The binder covers a largely helical surface of NADH dehydrogenase [ubiquinone] 1 alpha subcomplex subunit 2 from Schistosomatidae, where hydrophobic side chains lie among serines and basic residues. It is an antibody Fv, and residues are numbered sequentially along each chain. All structures and binding changes here are computed, and none has been checked by measurement.

Target: MAKFGAKVRELRFLVAHTAPSSAGIRDFISRHYLSLKSANPHVKFMIRESEGITPKVFARYEMGKEDYISVANNTADDIISRLKTLDRV

Starting design: VH: QVQLVQSGAEVKKPGSSVKVSCKASGYTFTDYDYSWVRQAPGQGLEYLGIIALLFDSTNYNEKFKGRVTITADKSTSTAYMELSSLRSEDTAVYYCARANLNVLSEEPGFDVWGQGTMVTVSS VL: DVVMTQSPLSLPVTLGQPASISCRSSQSLVFFLGVNLLYWFQQRPGQSPRRLIYKASDRASGVPDRFSGSGSGTDFTLKISRVEAEDVGVYYCMQLLQEPHTFGQGTKLEIK

A model of the two together, with the target as the first chain:
Amino acid sequence: MAKFGAKVRELRFLVAHTAPSSAGIRDFISRHYLSLKSANPHVKFMIRESEGITPKVFARYEMGKEDYISVANNTADDIISRLKTLDRV
Amino acid sequence: QVQLVQSGAEVKKPGSSVKVSCKASGYTFTDYDYSWVRQAPGQGLEYLGIIALLFDSTNYNEKFKGRVTITADKSTSTAYMELSSLRSEDTAVYYCARANLNVLSEEPGFDVWGQGTMVTVSS
Amino acid sequence: DVVMTQSPLSLPVTLGQPASISCRSSQSLVFFLGVNLLYWFQQRPGQSPRRLIYKASDRASGVPDRFSGSGSGTDFTLKISRVEAEDVGVYYCMQLLQEPHTFGQGTKLEIK
């Protein structure tokens, strides 16, 4: 599911306040963010709100390396499923 | 009826382990997280940890330095807490609580508590 | 760890009079969309804790309207407008923003 390995240091959730394309990530944050954060105590969690942005989830790894997924128009369940692609073993 | 029913009181010797059960009924067990909280006689509430069933993962209060293990059996709708290397200061009532970290829920927080299990550690 | 500090720790009250309990956190408890992850519990003598207030100010189902919560950020208050005999017990605040989740020390409410 969404239990991340030790190489993942940070997850940043980029979300628009009102835009319909962020409805799913807003729903995800409200429903699942705290449980996910509790499940991954080694990971720093951050929420970045910005109007006019395409919603994304960034992972930061060792040495400043990053990757992301774009979650525009994803449901909260879509986001749960796609988060594992940011894991690094 | 929504409830959590815990196993009965236990008397243990120092150095041994105790495992307390917490059986859920009246709702879908896997929709929630489960936490454990203890209360020494005359003292306040102390959080031990949580199992997040959606993510099949646990988080423990570091104060207990790996002595606590929280598990769940989905087939019996039962959560468990095991505390090892018991000391006299572990004498307390141990509570399980249903945890809902979904802030949109009608039931957020620790909304349903078990009846408590007294664990007495004495020689 | 987020430290939760309650005051007073002992609160003798005359029946029918108001009561007020303060809870302060060492860090802000504000979450997404301005939600404060601060909860109040009541523990009557010999009973398990019971949720009274969630998200700082929302009354749980079955909780009388004489109970109210307020506050934001780091400073929170539980008020009982008119204390009744069944209100005797210990009241705890708790934060659910950071692990480990932490409780205040408790406030023992007694009828004098």

At the start, CDR-H2 lies over target S35 to A39, and CDR-H3 meets target S30, R31, L34 and S35. CDR-L1 supplies two phenylalanines to a mostly hydrophobic patch, while CDR-L3 hydrogen bonds to target K37 and S38.

## Mutant 1

After light L33R and light L97W, does the binder hold the target more or less avidly?

Prediction: More avidly, it seems. In CDR-L3, light L97 offers a backbone hydrogen bond to target K37, whereas the broad tryptophan ring lies against target Y33, L34 and K37. In CDR-L1, light L33 grazes target E49, while the arginine sits near the like charge of target R26. Heavy S57 also gains contact with target K3. This mutant cannot separate the two edits, and both enter the running best.

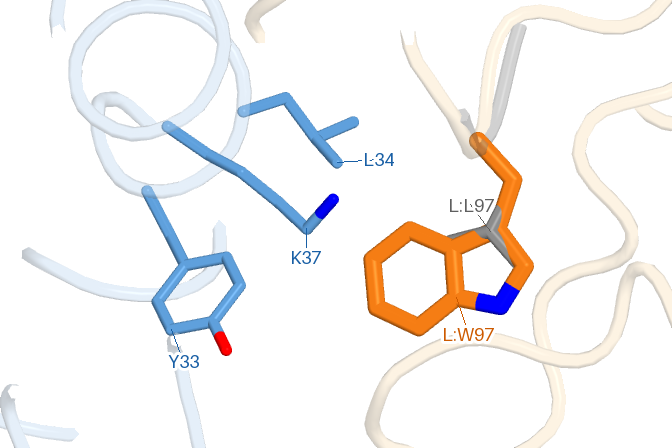
Light L97W beside target Y33, L34 and K37, with the old side chain gray, the new one orange and target residues blue. Dashes in these pictures mark polar contacts in a single prediction; the discussion ignores those that don't recur across predictions.

## Mutant 2

How does light L96F change affinity for the target?

Prediction: Probably lowers it. This CDR-L3 position only brushes target L34 with either side chain, so the contacts do not explain the loss. The larger ring may fit poorly within the antibody itself. Light L96 stays.

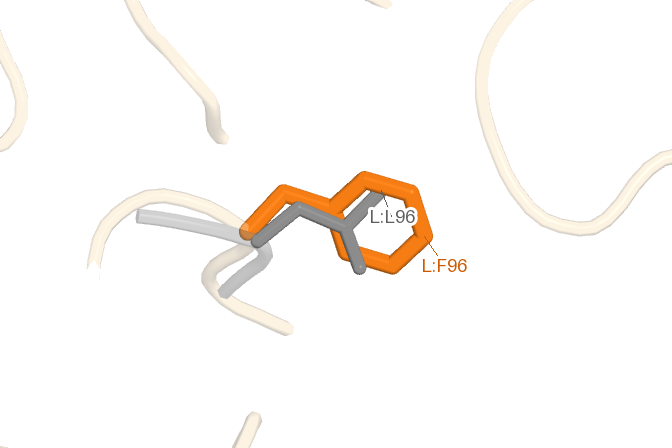
Light L96F, with no target residue near enough to draw.

## Mutant 3

How would you describe the impact of light R33L with light E99Q on binding?

Prediction: Negative, most likely. Leucine removes the charge near target R26 and only skims target S30. In CDR-L3, glutamine keeps the glutamate's hydrogen bond to target S38 but loses its packing there, and heavy N59 parts from target P41. Either edit could be responsible, and neither is kept.

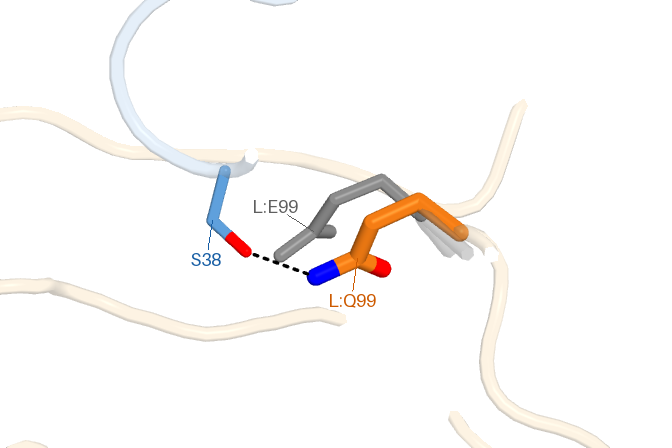
Light E99Q beside target S38.

## Mutant 4

Does heavy V103L weaken or strengthen the binder's grip on the target?

Prediction: Weakens it. This CDR-H3 residue keeps its backbone-to-backbone hydrogen bond with target S30, but its packing moves from target S30 to L34. Light F31 gains target I47, while heavy L54 loses target H32. The shorter, beta-branched valine may fit better where the two backbones come so close, and it is retained.

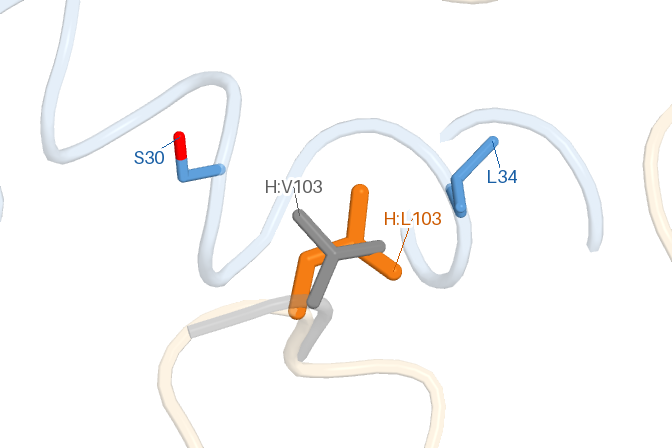
Heavy V103L with target S30 and L34.

## Mutant 5

Can heavy L104A be regarded as beneficial for engagement of the target?

Prediction: No, it is inconsequential. The CDR-H3 leucine rests on target S30 and R31, which alanine hardly reaches. Elsewhere, heavy F55 trades target A2 for M1, light F31 gains target I47, and heavy L54 loses target H32. Leucine against such polar neighbours appears to add little. The running best is unchanged.

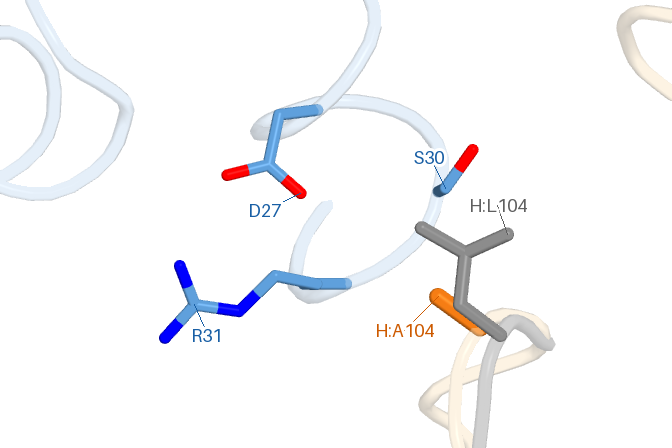
Heavy L104A near target D27, S30 and R31.

## Mutant 6

Is light R33W deleterious to binding of the target?

Prediction: Yes, severely so. Tryptophan removes the like-charge pairing with target R26, stacks against that residue and hydrogen bonds to target S30. These contacts look favorable and do not account for the result. One possibility is that a bulky hydrophobic group here disturbs how CDR-L1 sits. Light R33 stays.

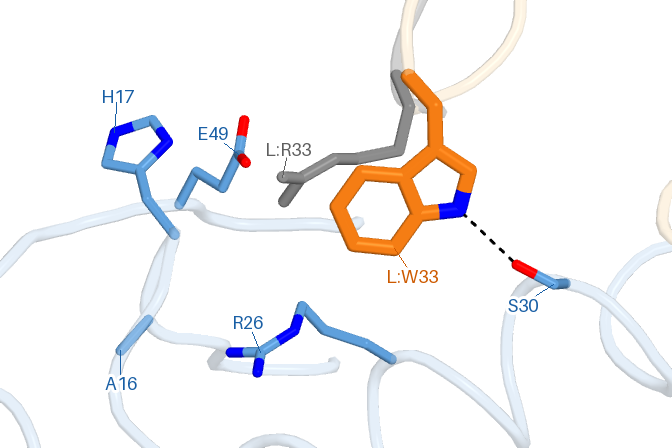
Light R33W among target A16, H17, R26, S30 and E49.

## Mutant 7

After light L37R, does the antibody bind more or less avidly?

Prediction: Far less avidly, it seems. Light L37 in CDR-L1 lies against target L34, and with arginine the complex has no reliable modelled arrangement. Putting a charge into a leucine-to-leucine contact probably strips it of water without offering a partner. The edit is dropped.

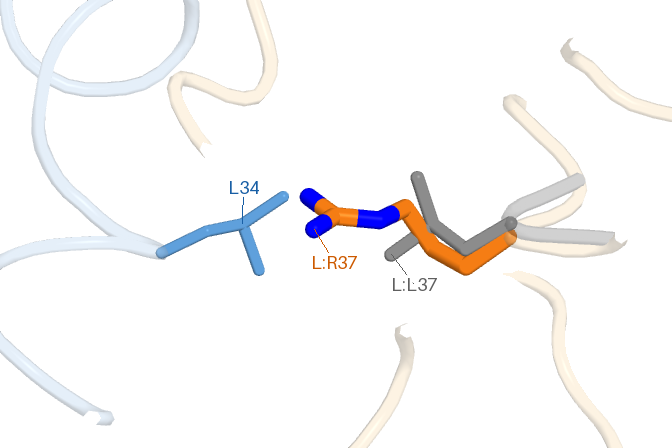
Light L37R laid onto the earlier design's pose, beside target L34.

## Mutant 8

How does light F32D change affinity for the target?

Prediction: Probably lowers it sharply. The CDR-L1 phenylalanine nestles among target V15, R26, I29, I47 and E49, spanning helix and strands. The aspartate mutant cannot be placed with confidence. A short, charged side chain would presumably leave the hydrophobic patch unfilled and could repel target E49. Light F32 stays.

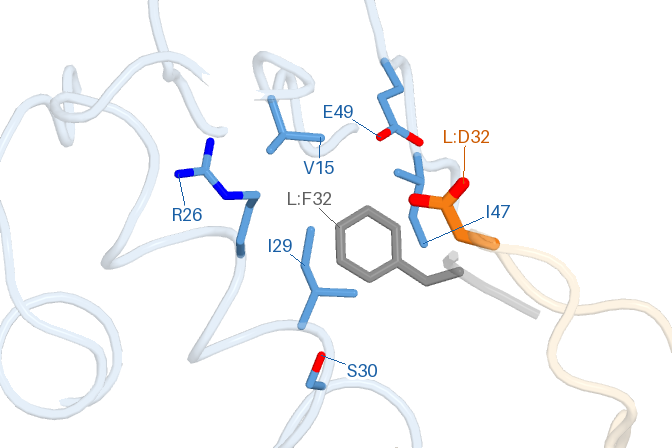
Light F32D laid onto the earlier design's pose, with target V15, R26, I29, S30, I47 and E49.

## Mutant 9

What impact do light F31I and light W97I together have on binding?

Prediction: Strongly negative, most likely. In the running best, light F31 covers target I29, Y33 and L34, and light W97 covers target Y33, L34 and K37. With two isoleucines, the binder's placement becomes uncertain. Branched side chains may be poor substitutes for flat rings on this shared patch, though the loss cannot be assigned to either edit. Both are discarded.

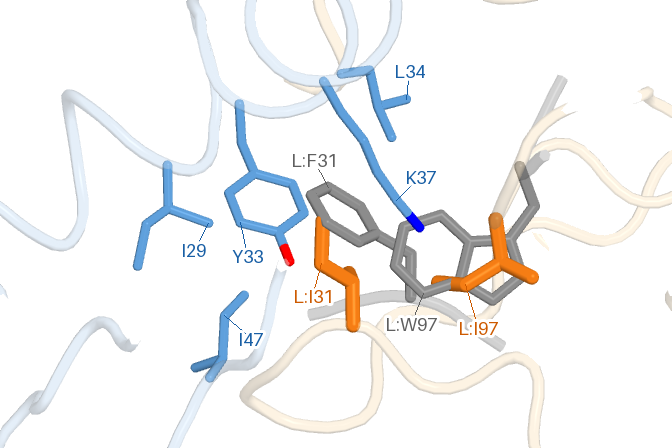
Light F31I and light W97I with target I29, Y33, L34, K37 and I47.

## Mutant 10

Does light R33L on its own weaken or strengthen the grip on the target?

Prediction: Weakens it greatly. The charge near target R26 disappears, the leucine makes only glancing contact with target H17 and E49, and heavy F55 loses target A2. These small shifts hardly explain so large a drop, but leucine and tryptophan together suggest that large hydrophobic groups are unsuitable here. This edit could also account for the loss in mutant 3 without any harm from light E99Q. Arginine is retained.

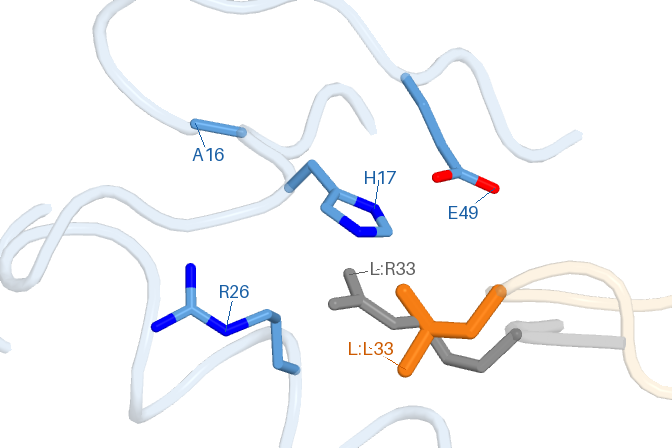
Light R33L near target A16, H17, R26 and E49.

## Mutant 11

Can heavy P108S be regarded as beneficial for engaging the target?

Prediction: Yes, it is beneficial. Neither residue at this CDR-H3 position touches the target steadily. Heavy D33 even loses its hydrogen bond to target S35, while heavy L54 and F55 lose contact with target H32 and L36, respectively. The contacts leave the gain unexplained, although removing proline's backbone constraint may let the loop settle more comfortably. The edit joins the running best.

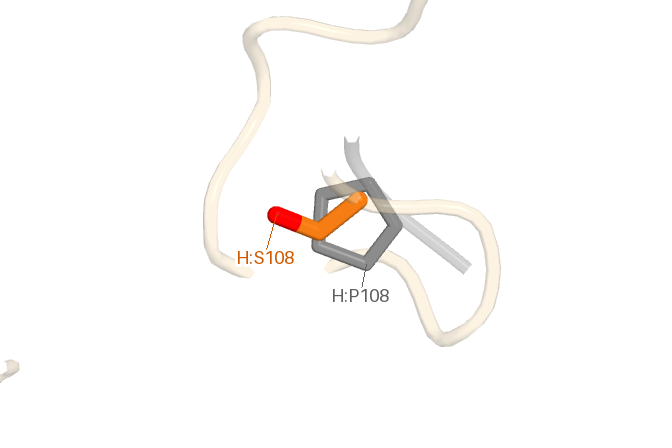
Heavy P108S, with no target residue near enough to draw.

## Mutant 12

Is the combination of light L37M and light Q98W deleterious to binding?

Prediction: Yes, deleterious. Methionine meets target L34 as leucine does. In CDR-L3, glutamine's faint contact with target K37 gives way to a tryptophan with no stable target partner. Heavy F55 gains packing on target A39, and heavy S57 hydrogen bonds to that residue's backbone, but this does not compensate. The cost could lie in methionine's flexibility or in an unpartnered ring. Neither edit is kept.

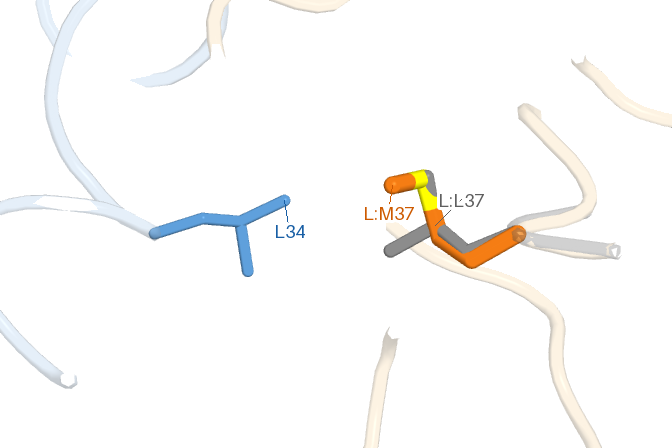
Light L37M beside target L34.

## Mutant 13

After light W97L, is the target bound more or less avidly?

Prediction: Apparently neither; binding looks unchanged. Tryptophan lies against target Y33 and L34, whereas leucine just brushes target L34 and K37. The ring therefore seems dispensable in this background. Taken with mutant 10, this points to light L33R as the likelier source of the gain in mutant 1. The running best keeps light W97.

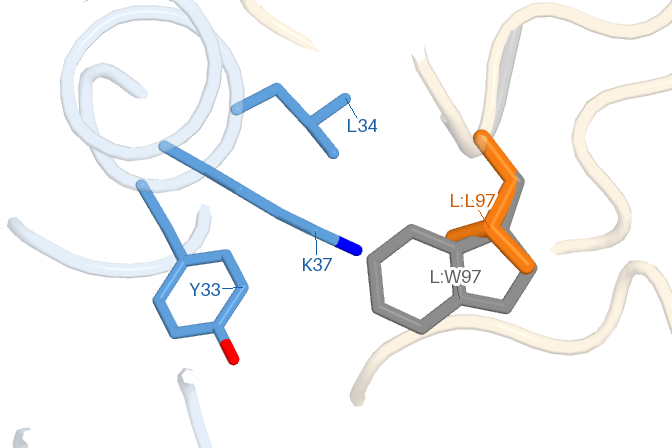
Light W97L with target Y33, L34 and K37.

## Mutant 14

How does heavy S57G change affinity for the target?

Prediction: Probably raises it. The CDR-H2 serine presses on target A39, while glycine only skims target K3 and A39. Meanwhile, heavy D33 regains its hydrogen bond to target S35, and heavy F55 again meets target L36. Losing the side chain may give the loop room or flexibility to seat its neighbours better. The edit is carried forward.

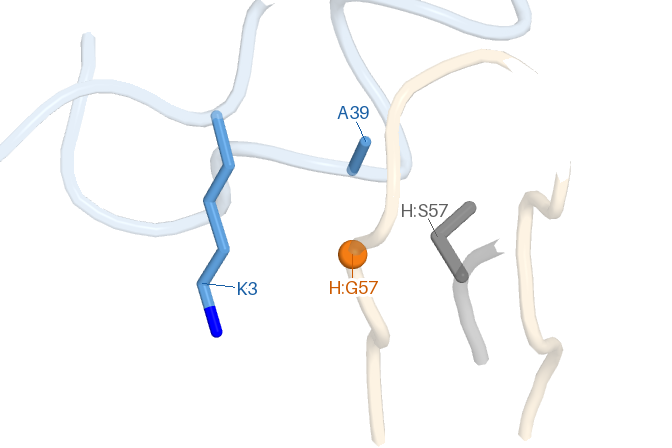
Heavy S57G beside target K3 and A39.

## Mutant 15

How would you describe the impact of light R33G on binding?

Prediction: Negligible, most likely. The arginine now hydrogen bonds to the backbone of target H17 while remaining near target R26, and glycine makes no lasting contact. That bond and the charge repulsion may roughly cancel. Avoiding a large hydrophobic side chain thus seems to matter more than having arginine itself. The running best stays as it is.

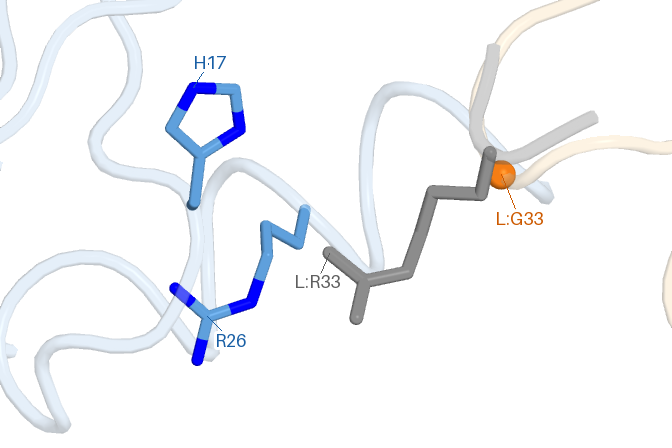
Light R33G near target H17 and R26.

## Mutant 16

Would you expect heavy G57A to weaken or strengthen the binder's grip?

Prediction: It weakens the grip. Alanine sits against target K3 and A39, which glycine scarcely reaches. Heavy F55 gains target A39 but loses H32, and heavy N59 loses its packing on target S38. Since serine and alanine both trail glycine, even a small side chain may hinder the fit of CDR-H2. Glycine stays.

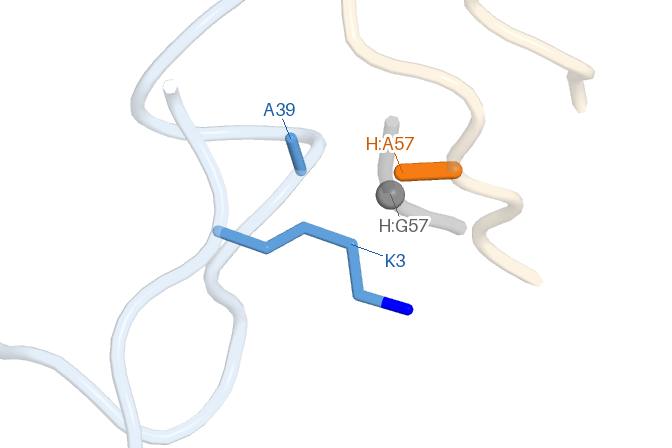
Heavy G57A beside target K3 and A39.

## The resulting design

The best design overall is mutant 14, which carries light L33R, light L97W, heavy P108S and heavy S57G. It is predicted to bind far better than the start, and its interface is modelled with confidence.

Final design: VH: QVQLVQSGAEVKKPGSSVKVSCKASGYTFTDYDYSWVRQAPGQGLEYLGIIALLFDGTNYNEKFKGRVTITADKSTSTAYMELSSLRSEDTAVYYCARANLNVLSEESGFDVWGQGTMVTVSS VL: DVVMTQSPLSLPVTLGQPASISCRSSQSLVFFRGVNLLYWFQQRPGQSPRRLIYKASDRASGVPDRFSGSGSGTDFTLKISRVEAEDVGVYYCMQLWQEPHTFGQGTKLEIK

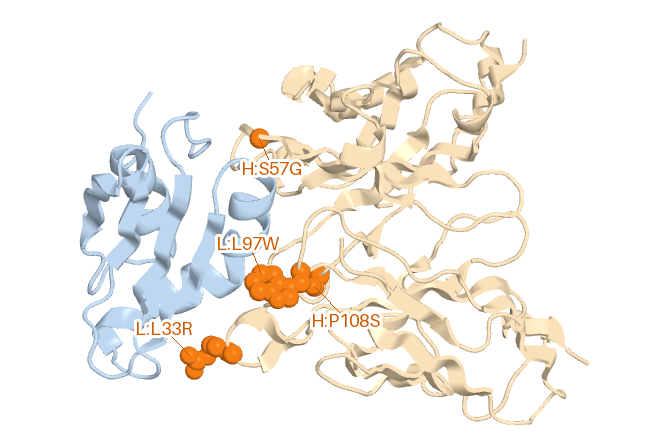
The whole final complex, with the target pale blue, the binder pale orange and side chains that differ from the start as orange spheres.

## What this target wants

The predictions favor a hydrophobic core supplied by the light chain, with an aromatic ring at light 32 against target V15, I29 and I47, and leucine at light 37 against target L34. The charged replacements tried at these sites are strongly disfavored. Light F31 and W97 cover target Y33 and L34; leucine can stand in at light 97, but isoleucine at both positions is best avoided.

Around this core, the modelled interface uses hydrogen bonds from heavy D33 to target S35, heavy N59 and light E99 to target S38, light Q98 to target K37, and the heavy V103 backbone to target S30. Heavy F55 and L101 add packing around target S35. Most of these contacts are not tested individually.

Elsewhere, the predictions favor glycine at heavy 57, valine over leucine at heavy 103, serine over proline at heavy 108, and leucine over phenylalanine at light 96, while heavy 104 tolerates alanine. At light 33 they favor arginine or glycine over leucine or tryptophan. Outside the core, added hydrophobic bulk is generally predicted to be unhelpful, even when it makes new contacts.